# Fitting a minibinder to the loops of a UBC core domain

A methionine, set between a proline and a leucine in a surface loop, marks this site on a UBC core domain-containing protein from Micromonosporaceae. What should a 65-residue helical binder offer it and its neighbours? Every structure and verdict here is computed, and none is measured.

The target: MTTTRPPVITWWEDDPRRLAAELAAMEVAAPGLLWDTAGAGGWQGEVPLWPFDREEPRCLGELVEGKLLHVEINLKPAHPMLFPLVFPKVPLFPDTLGDPDWHLAPIGSLCLFRGTAWWDPTTLVADLIPKISGWYLEYRLMRRGRIERMPDRGIDRDPELDRLVDHCTQPVG

The starting binder: DYSDETLLRFIDVLEIELEEYGPSENLYRGLIRLAYQVKDPEVYRRLKKLMEKFMKEYREEQEKQ

The two are predicted to dock like this:
């Protein structure tokens, strides 16, 4: 009797149609992210500031000081059975890394699935983009003291928060 | 739907994940997602062994804290 361990393969070799769907969806959702085959695959780059299907607030640029969030999205070898890890990289203050008050896990990844189990094998990574971008805007709001804590229902789900983003300090005539 | 061969590969990969990074909620939910797809009793028996290993390591980590 021979016991052999099957070779570890990347998830896209077993399901190349899934890879094609992931790449196509991300190109639409976040064209600033570049696919990378290192490890089990992932993306890195800039996420959009306002990926929501509603009007962009006037003062969005002021809130973020013109700076886009740079992320690394790392897929697991068992993708899509395991959900991806999303690491915000730039801009961040080092004292917020791994702090659950900022909705960050100890390893520095975003805590995107709190209170729900909505990730399932049919979820595409691009479906996370509104949550990632929402987290960045909430981070900026909290840093400016416009909210006292990171919200449980973020900007991706709660349009009431748009008024906090639309708070211009310098109207121009 | 995944073949039994593919499901066995997922189980091997999830065991490596457990060994490299320890128990996590992502891994726990991944084991549950996989369990819903397993139909062959031998594959399920193997998955159940991995789930037992996960729970043992989870309890050990809780006791260290």
């Amino acid at each position: 009797m021979t016991t052999t361990r099957p070779p570890v393969i990347t998830w896209w070799e077993d399901d190349p149609r899934r890879l094609a769907a992931e790449l196509a969806a991300m190109e639409v959702a976040a064209p600033g992210l570049l696919w990378d085959t290192a490890g089990a695959g992932g993306w890195q780059g800039e996420v959009p500031l306002w990926p929501f299907d509603r009007e962009e607030p006037r003062c969005l640029g002021e809130l973020v000081e013109g700076k886009l969030l740079h992320v690394e999205i790392n897929l697991k070898p068992a993708h899509p059975m395991l959900f991806p890890l999303v690491f915000p990289k730039v801009p961040l203050f080092p004292d917020t890394l791994g702090d659950p008050d900022w909705h960050l896990a100890p390893i520095g990844s975003l805590c995107l699935f709190r209170g729900t189990a909505w990730w399932d094998p049919t979820t595409l990574v691009a479906d996370l983009i509104p949550k990632i971008s929402g987290w960045y805007l909430e981070y900026r709001l909290m840093r400016r003291g416009r909210i006292e804590r990171m919200p449980d229902r973020g900007i991706d789900r709660d349009p009431e928060l748009d008024r906090l983003v639309d708070h211009c300090t310098q109207p121009v005539g | 739907d995944y073949s039994d061969e593919t499901l066995l590969r997922f189980i091997d990969v999830l065991e490596i994940e457990l060994e490299e990074y320890g128990p996590s909620e992502n891994l726990y939910r991944g084991l549950i997602r996989l369990a819903y797809q397993v139909k062959d009793p031998e594959v399920y028996r193997r998955l159940k062994k991995l789930m037992e290993k996960f729970m043992k390591e989870y309890r050990e980590e809780q006791e260290k804290q």

In the starting design, the binder's first helix lays Phe10, Val13 and Leu14 along the target's loop from Pro77 to Leu82. Salt bridges flank them, from binder Arg9 to target Asp14 and from binder Glu17 to target Lys76. On the second helix, Asn26 and Arg33 hydrogen-bond to the backbones of target Phe83 and Met81, respectively. Each candidate alters the current lead, initially this design, and is compared with it.

## Both helices and the Met81 loop

What happens with Asp12Arg, Val13Phe, Glu19Asp and Leu34Phe? The modelled interface deteriorates sharply. Binder Phe13 adds target Ile9 to the valine's partners, Pro77 and Ala78, and Phe34 leans more firmly on target Met81. Yet binder Phe10 and Leu14 both lose target Ala78, suggesting that the new rings wedge the surfaces apart. Positions 12 and 19 make no lasting contact.

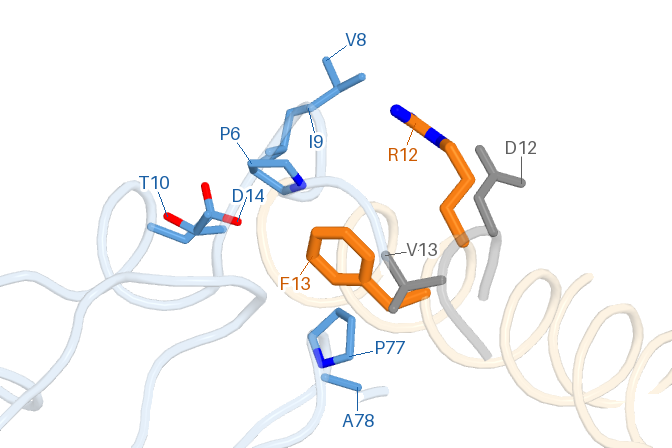
Val13Phe and Asp12Arg near target Ile9, Pro77 and Ala78, with old side chains gray, new ones orange and target residues blue. Only one of the repeated predictions is pictured each time, with dashes for its possible hydrogen bonds; the text counts only contacts that most of the models share.

Do Phe10Leu, Tyr21Lys and Asn26Leu fare differently? By the model, binding is about as likely as before, but the binder docks another way. Position 10 gives up target Ala78 and Met81, position 26 leaves Leu82 and Phe83, and position 21 no longer grazes Lys76. These losses do not explain the tie, and the starting design stays.

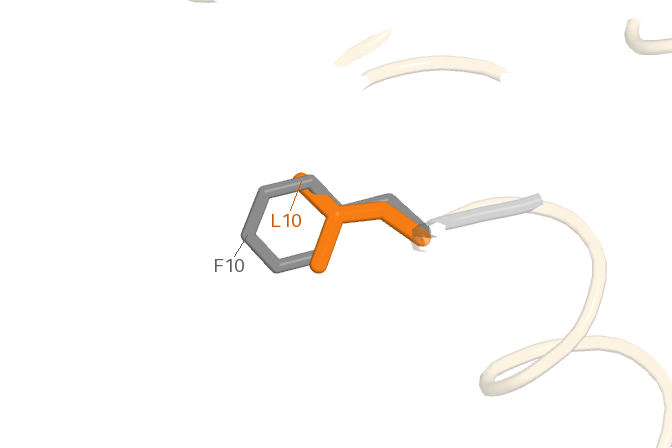
Phe10Leu, with the old binder laid onto the new pose and no target residue close enough to draw.

What about Asp12Tyr, Leu14Ile and Arg33Tyr? The set is expected to help, and it becomes the current lead. Binder Tyr12 reaches target Pro6, where aspartate held nothing, and Ile14 keeps Ala78 and Leu82. Tyr33 trades the arginine's bond to the Met81 backbone for one to the Trp119 backbone, resting against target Asp120 and Pro121. Aromatic rings sit well against prolines, a plausible reason for the shared gain.

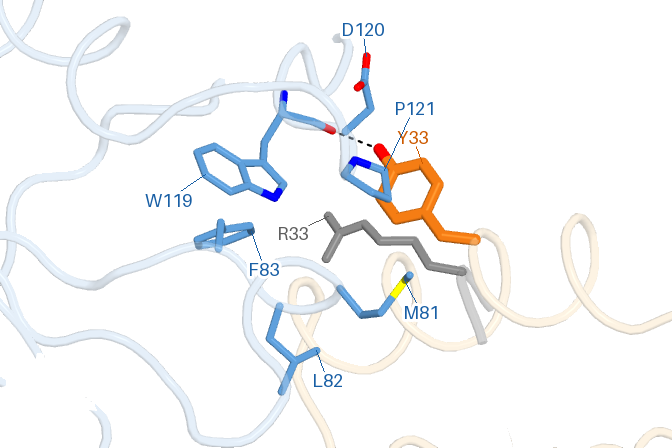
Arg33Tyr beside target Met81, Trp119, Asp120 and Pro121.

Now what do Arg29Phe and Gly30Ala do? They make little predicted difference, so neither is kept. The methyl of binder Ala30 meets target Met81, which glycine only brushed, while position 29 lets go of target Ala117. Binder Tyr33 gains Met81 but loses its hydrogen bond to Trp119, so gains and losses may cancel.

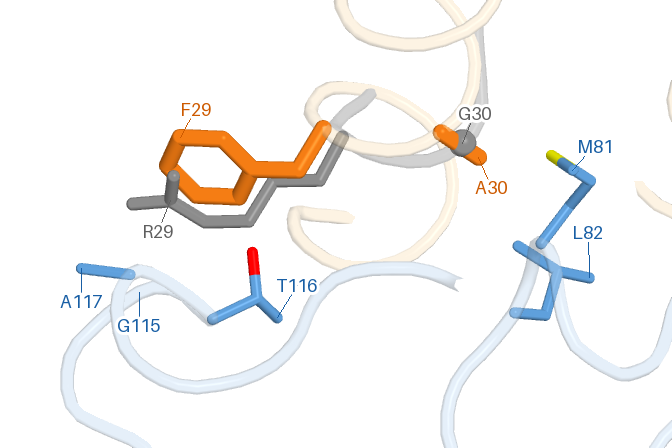
Arg29Phe and Gly30Ala near target Met81, Leu82 and Ala117.

## The first helix, from target Asp14 to Lys76

How does the binder take Arg9Trp with Glu20Asp? The pair is expected to hurt. Binder Trp9 spreads over target Pro6, Val8, Ile9 and Pro77 and bonds to the Ile9 backbone, but the salt bridge to Asp14 is gone. The binder shifts, and its Asn26 releases target Leu82 and Phe83. Position 20 stays clear of the target, so the likely lesson is that a bulky gain in one place can unseat another.

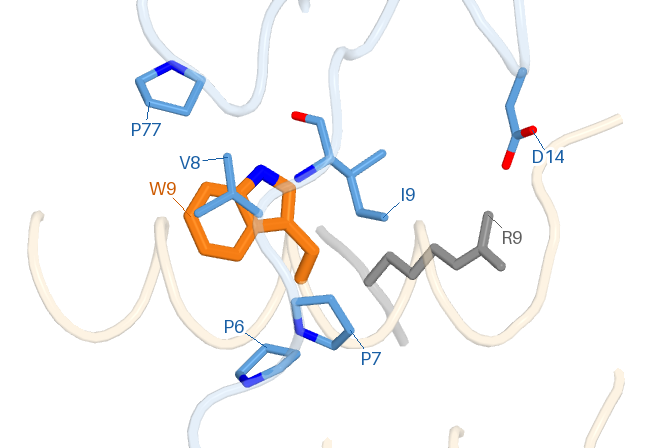
Arg9Trp among target Pro6, Val8, Ile9, Asp14 and Pro77.

Is there room for Ile14Tyr and Glu17Trp? The modelled interface deteriorates, and the binder adopts another pose. Isoleucine had nestled against target Ala78 and Leu82, and glutamate had paired with Lys76, whereas neither ring finds a lasting partner. Crowding, the lost charge or both could be responsible.

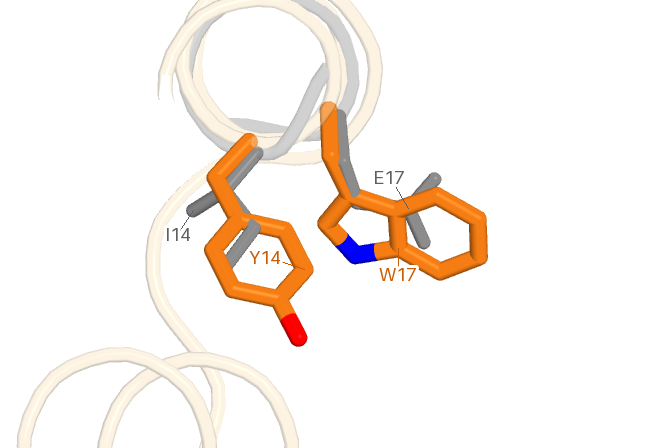
Ile14Tyr and Glu17Trp, with the old binder laid onto the new pose and no target residue near enough to show.

## The rim and the Pro121 loop

What comes of Ile16Met with Arg29Phe? Predicted binding hardly moves, and the current lead stands. Binder position 16 loses only a glancing touch on target Arg5, and Phe29 lies against target Ala117 as the arginine did. Both positions seem peripheral here.

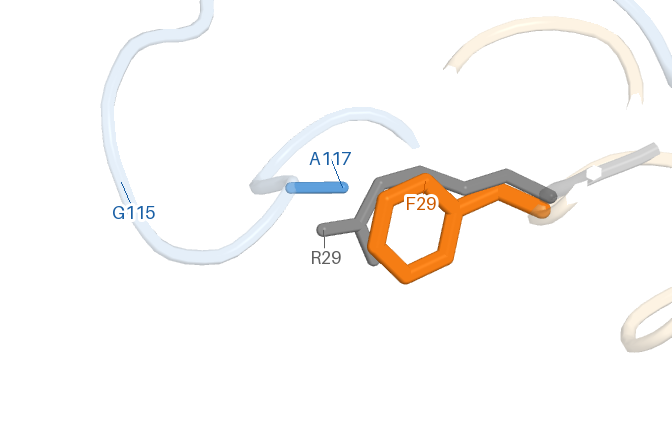
Arg29Phe beside target Gly115 and Ala117.

And Phe10His with Tyr33Phe? The modelled interface holds level, and the changes are dropped. Binder His10 keeps target Ala78 and Met81. Phe33, lacking the hydroxyl, loses the hydrogen bond but covers target Met81, Trp119, Asp120 and Pro121. The ring at 33 probably matters more than that bond.

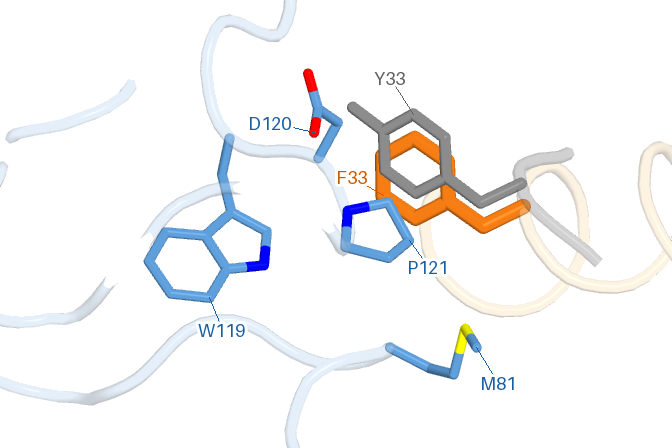
Tyr33Phe beside target Met81, Trp119, Asp120 and Pro121.

## Around target Asp14 and Pro77

What follows from Glu5Arg and Val13Asn? The binder is more likely to bind, by the model, and this candidate becomes the current lead. Its new Arg5 forms a salt bridge with target Asp14, replacing an unpaired negative charge. Asn13 keeps the valine's contacts with target Pro77 and Ala78 and bonds to the Pro77 backbone. Elsewhere, binder Phe10 gains target Pro80 and binder Glu19 pairs with the target's own Arg5. Either change could be responsible.

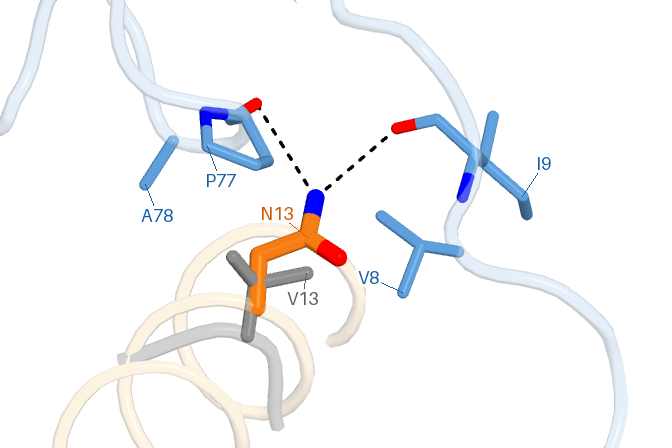
Val13Asn near target Val8, Ile9, Pro77 and Ala78.

Where do Thr6Ile and Leu34Ala take the design? They are expected to hurt badly. Binder position 6 skims target Asp14 both before and after, though isoleucine offers that acid no hydroxyl. Ala34 scarcely reaches target Met81, which leucine covered, and binder Ile14 loses target Ala78. A gap beside the methionine may contribute, but these modest losses do not fully explain so large a fall.

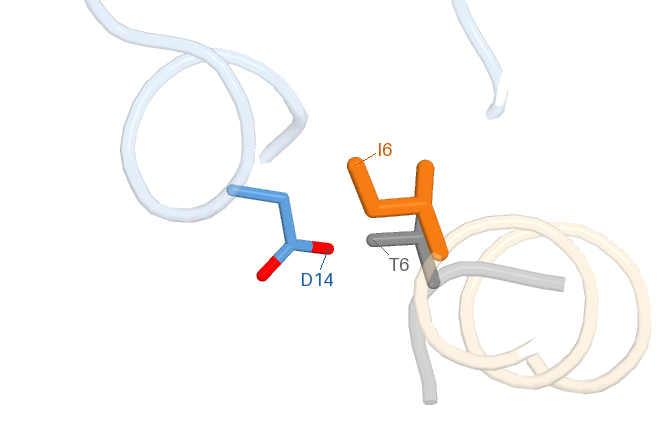
Thr6Ile beside target Asp14.

## The Lys76 and Phe83 side

What of Asn13Asp, Glu17Pro, Asn26Leu and Arg29Lys together? Binding becomes far less likely in the model, and the pose changes. The binder's hydrogen bonds to the target Pro77 and Phe83 backbones vanish, as do the Lys76 salt bridge and a faint touch on Trp118. Proline tends to break a helix, and aspartate cannot ordinarily donate a hydrogen bond as asparagine can, so there are several suspects.

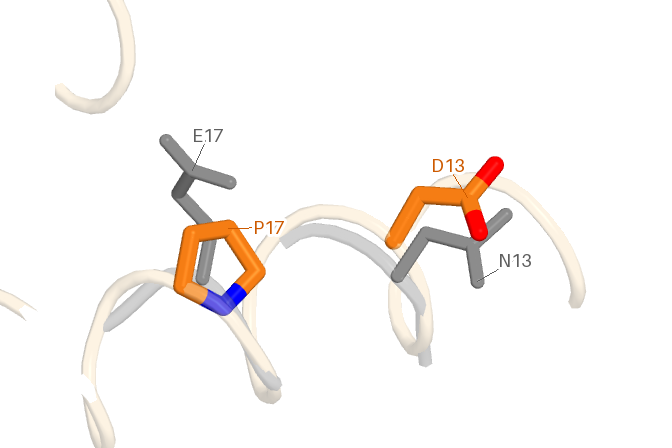
Asn13Asp and Glu17Pro, with the old binder laid onto the new pose and no target residue within drawing range.

Then how do Asn13Val, Glu17Asp, Leu27Ile and Arg46Glu do? The modelled interface improves, and all four pass into the current lead. Binder Val13 still rests on target Pro77 and Ala78, while binder Arg9 takes over the bond to the Pro77 backbone and swaps target Ile9 for Trp11. The shorter Asp17 keeps the Lys76 salt bridge, Ile27 keeps target Leu82, and position 46 makes no lasting contact. Arginine's new seat may help, though no single change can claim the gain.

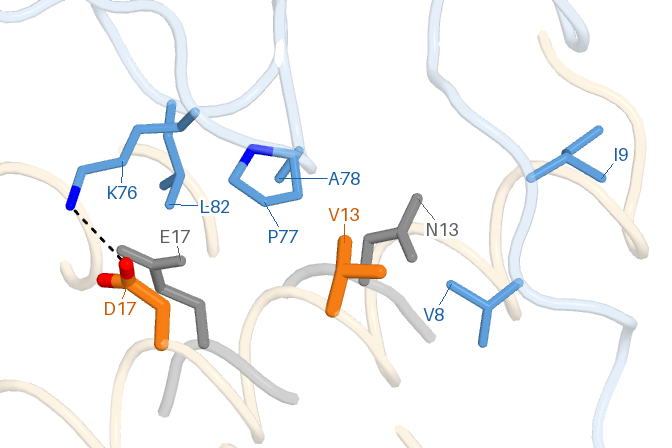
Asn13Val and Glu17Asp near target Lys76, Pro77, Ala78 and Leu82.

What does the model make of Glu25Asp, Asn26Phe and Arg29Leu? Predicted binding falls steeply, and the binder cannot be placed with any assurance. Position 25 had no steady partner, but binder Asn26 had held target Leu82 and Phe83, and Arg29 had lain against Trp118. Losing the asparagine's backbone bond is a plausible cause, though the new contacts cannot be read.

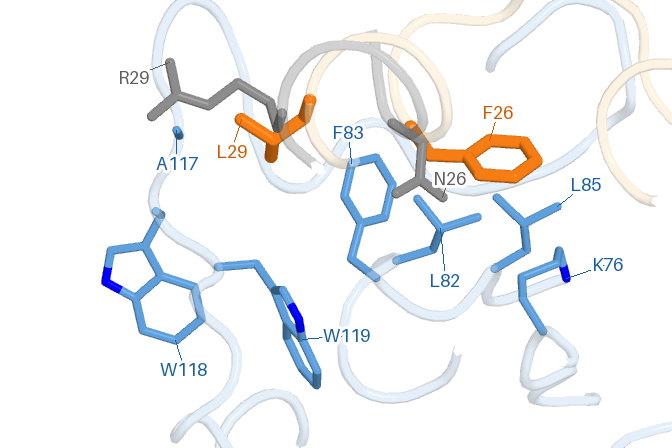
Asn26Phe and Arg29Leu with target Leu82, Phe83 and Trp118.

How about Asp17Gln, Tyr33Leu and Glu46Ile? These are expected to hurt. Neutral binder Gln17 abandons target Lys76 for Pro77. Leu33 keeps only target Pro121, giving up Trp119 and Asp120, and Ile46 merely grazes target Thr3. Since phenylalanine was tolerated at 33, the missing ring and the missing charge are both reasonable explanations.

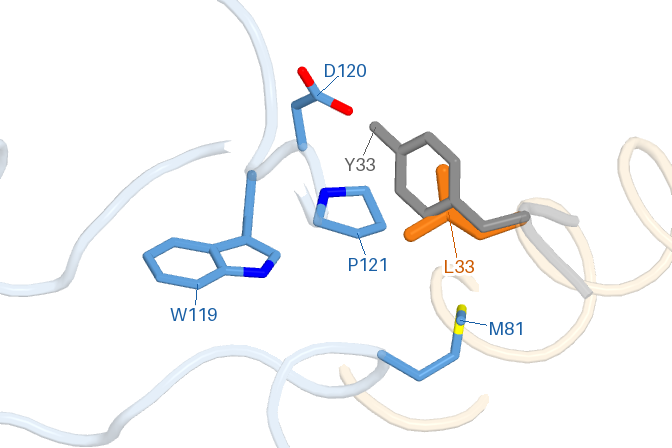
Tyr33Leu near target Met81, Trp119, Asp120 and Pro121.

## Across the Pro77 to Phe83 loop

What do Tyr12Phe, Val13Ala and Gly30Ala bring? The modelled interface is about the same, so the current lead remains. Binder Phe12 stays on target Arg5, exchanging Val8 for Pro6, and Ala13 still reaches Pro77 and Ala78. Ala30 again meets target Met81, and again binder Tyr33 loses its bond to Trp119. A smaller side chain at 13 seems acceptable.

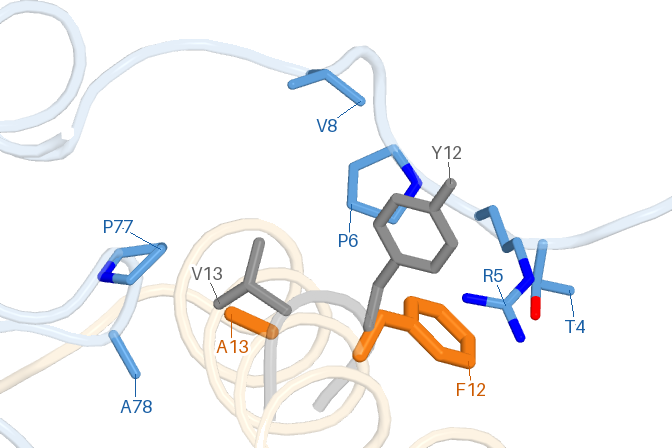
Tyr12Phe and Val13Ala near target Arg5, Pro6, Pro77 and Ala78.

What if Val13Ala comes with Asp17Thr, Asn26Tyr and Glu46Gly? By the model, the binder is much less likely to bind. Ala13 keeps its partners and position 46 has none. Binder Tyr26 retains a bond to the target Phe83 backbone and adds Lys76 and Leu85. But Thr17 trades the Lys76 salt bridge for contact with Leu82, while binder Ile27 and Leu34 lose target Leu82 and Met81. The tyrosine may prop the second helix away, and glycine may loosen the third.

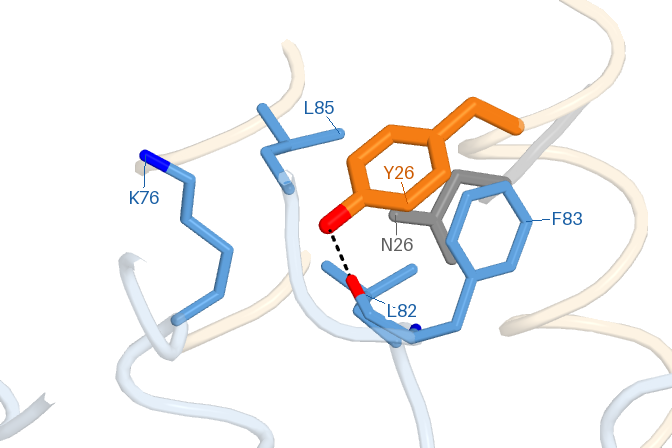
Asn26Tyr among target Lys76, Leu82, Phe83 and Leu85.

Can the site accommodate Leu8Phe, Phe10Leu and Gly30Glu? The modelled interface deteriorates severely, with the binder docked differently. Position 10 loses target Ala78, Pro80 and Met81, and positions 8 and 30 lose their light touches. Phe10Leu accompanied a changed pose before, though without a penalty. The added harm might come from pushing glutamate's charge toward greasy target Met81 and Leu82.

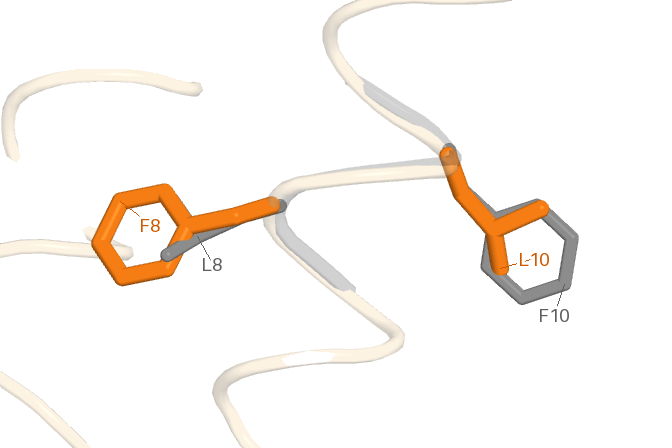
Phe10Leu and Leu8Phe, with the old binder laid onto the new pose and no target residue close enough to appear.

What results from Ile14Gly, Asn26Val and Arg29Val? The set is expected to hurt greatly, and the binder moves to another pose. Glycine leaves no side chain for target Ala78 and Leu82, Val26 has no amide to offer the Phe83 backbone, and position 29 parts from Trp118. Stripping both helices at once probably leaves too little to hold the original arrangement.

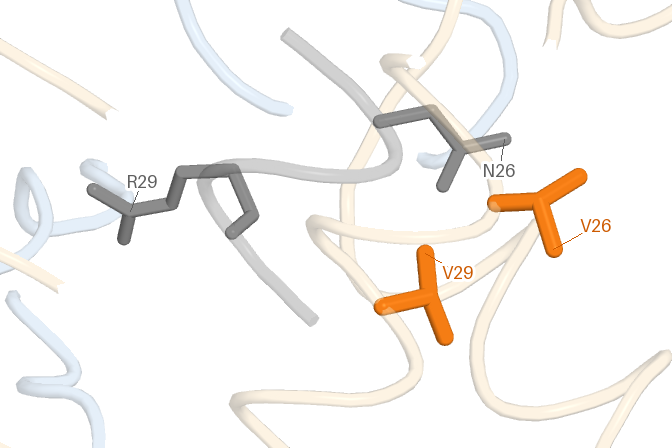
Asn26Val and Arg29Val, with the old binder laid onto the new pose and no target residue near enough to draw.

## What the target wants

The best design carries Glu5Arg, Asp12Tyr, Leu14Ile, Glu17Asp, Leu27Ile, Arg33Tyr and Arg46Glu. It is predicted to be far more likely to bind than the starting design, and its interface is modelled with confidence.

Its sequence: DYSDRTLLRFIYVIEIDLEEYGPSENIYRGLIYLAYQVKDPEVYRELKKLMEKFMKEYREEQEKQ

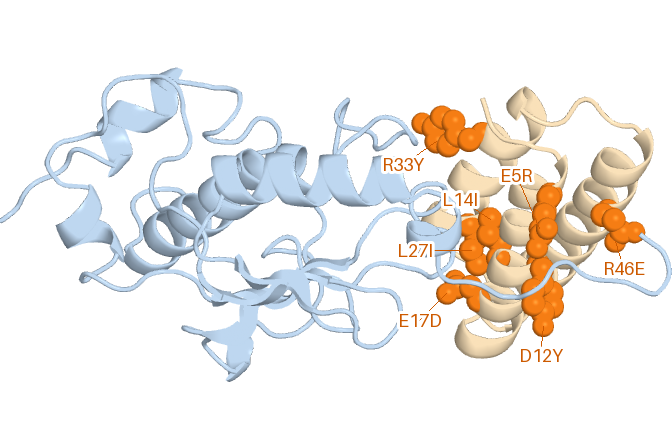
The final complex, with the target pale blue, the binder pale orange and side chains that differ from the start as orange spheres.

Because changes always came in groups, any single-position preference is an inference. The predictions favor a snug, mostly nonpolar cover for the target's Pro77 to Leu82 loop: a ring at binder position 10, a compact side chain at 13, and medium aliphatic ones at 14, 27 and 34. Position 30 should stay tiny. Aromatic rings suit position 12, against the target's N-terminal stretch, and position 33, against Trp119 to Pro121.

Around that core, the predictions favor matched polar groups. Binder Arg9 and Thr6 engage target Asp14, an acid at 17 pairs with Lys76, and Asn26 bonds to the Phe83 backbone. Arginine at binder position 5 arrived with an improvement, though it ends up against target Pro7 rather than Asp14.

The modelled results argue against large rings at 9, 13, 14, 17 and 26, against either enlarging or shrinking Leu34, and against charge at 30 or proline and glycine within the first helix. Above all, they warn against winning a new contact at the cost of the binder's seat on target Ala78, Met81 and Leu82.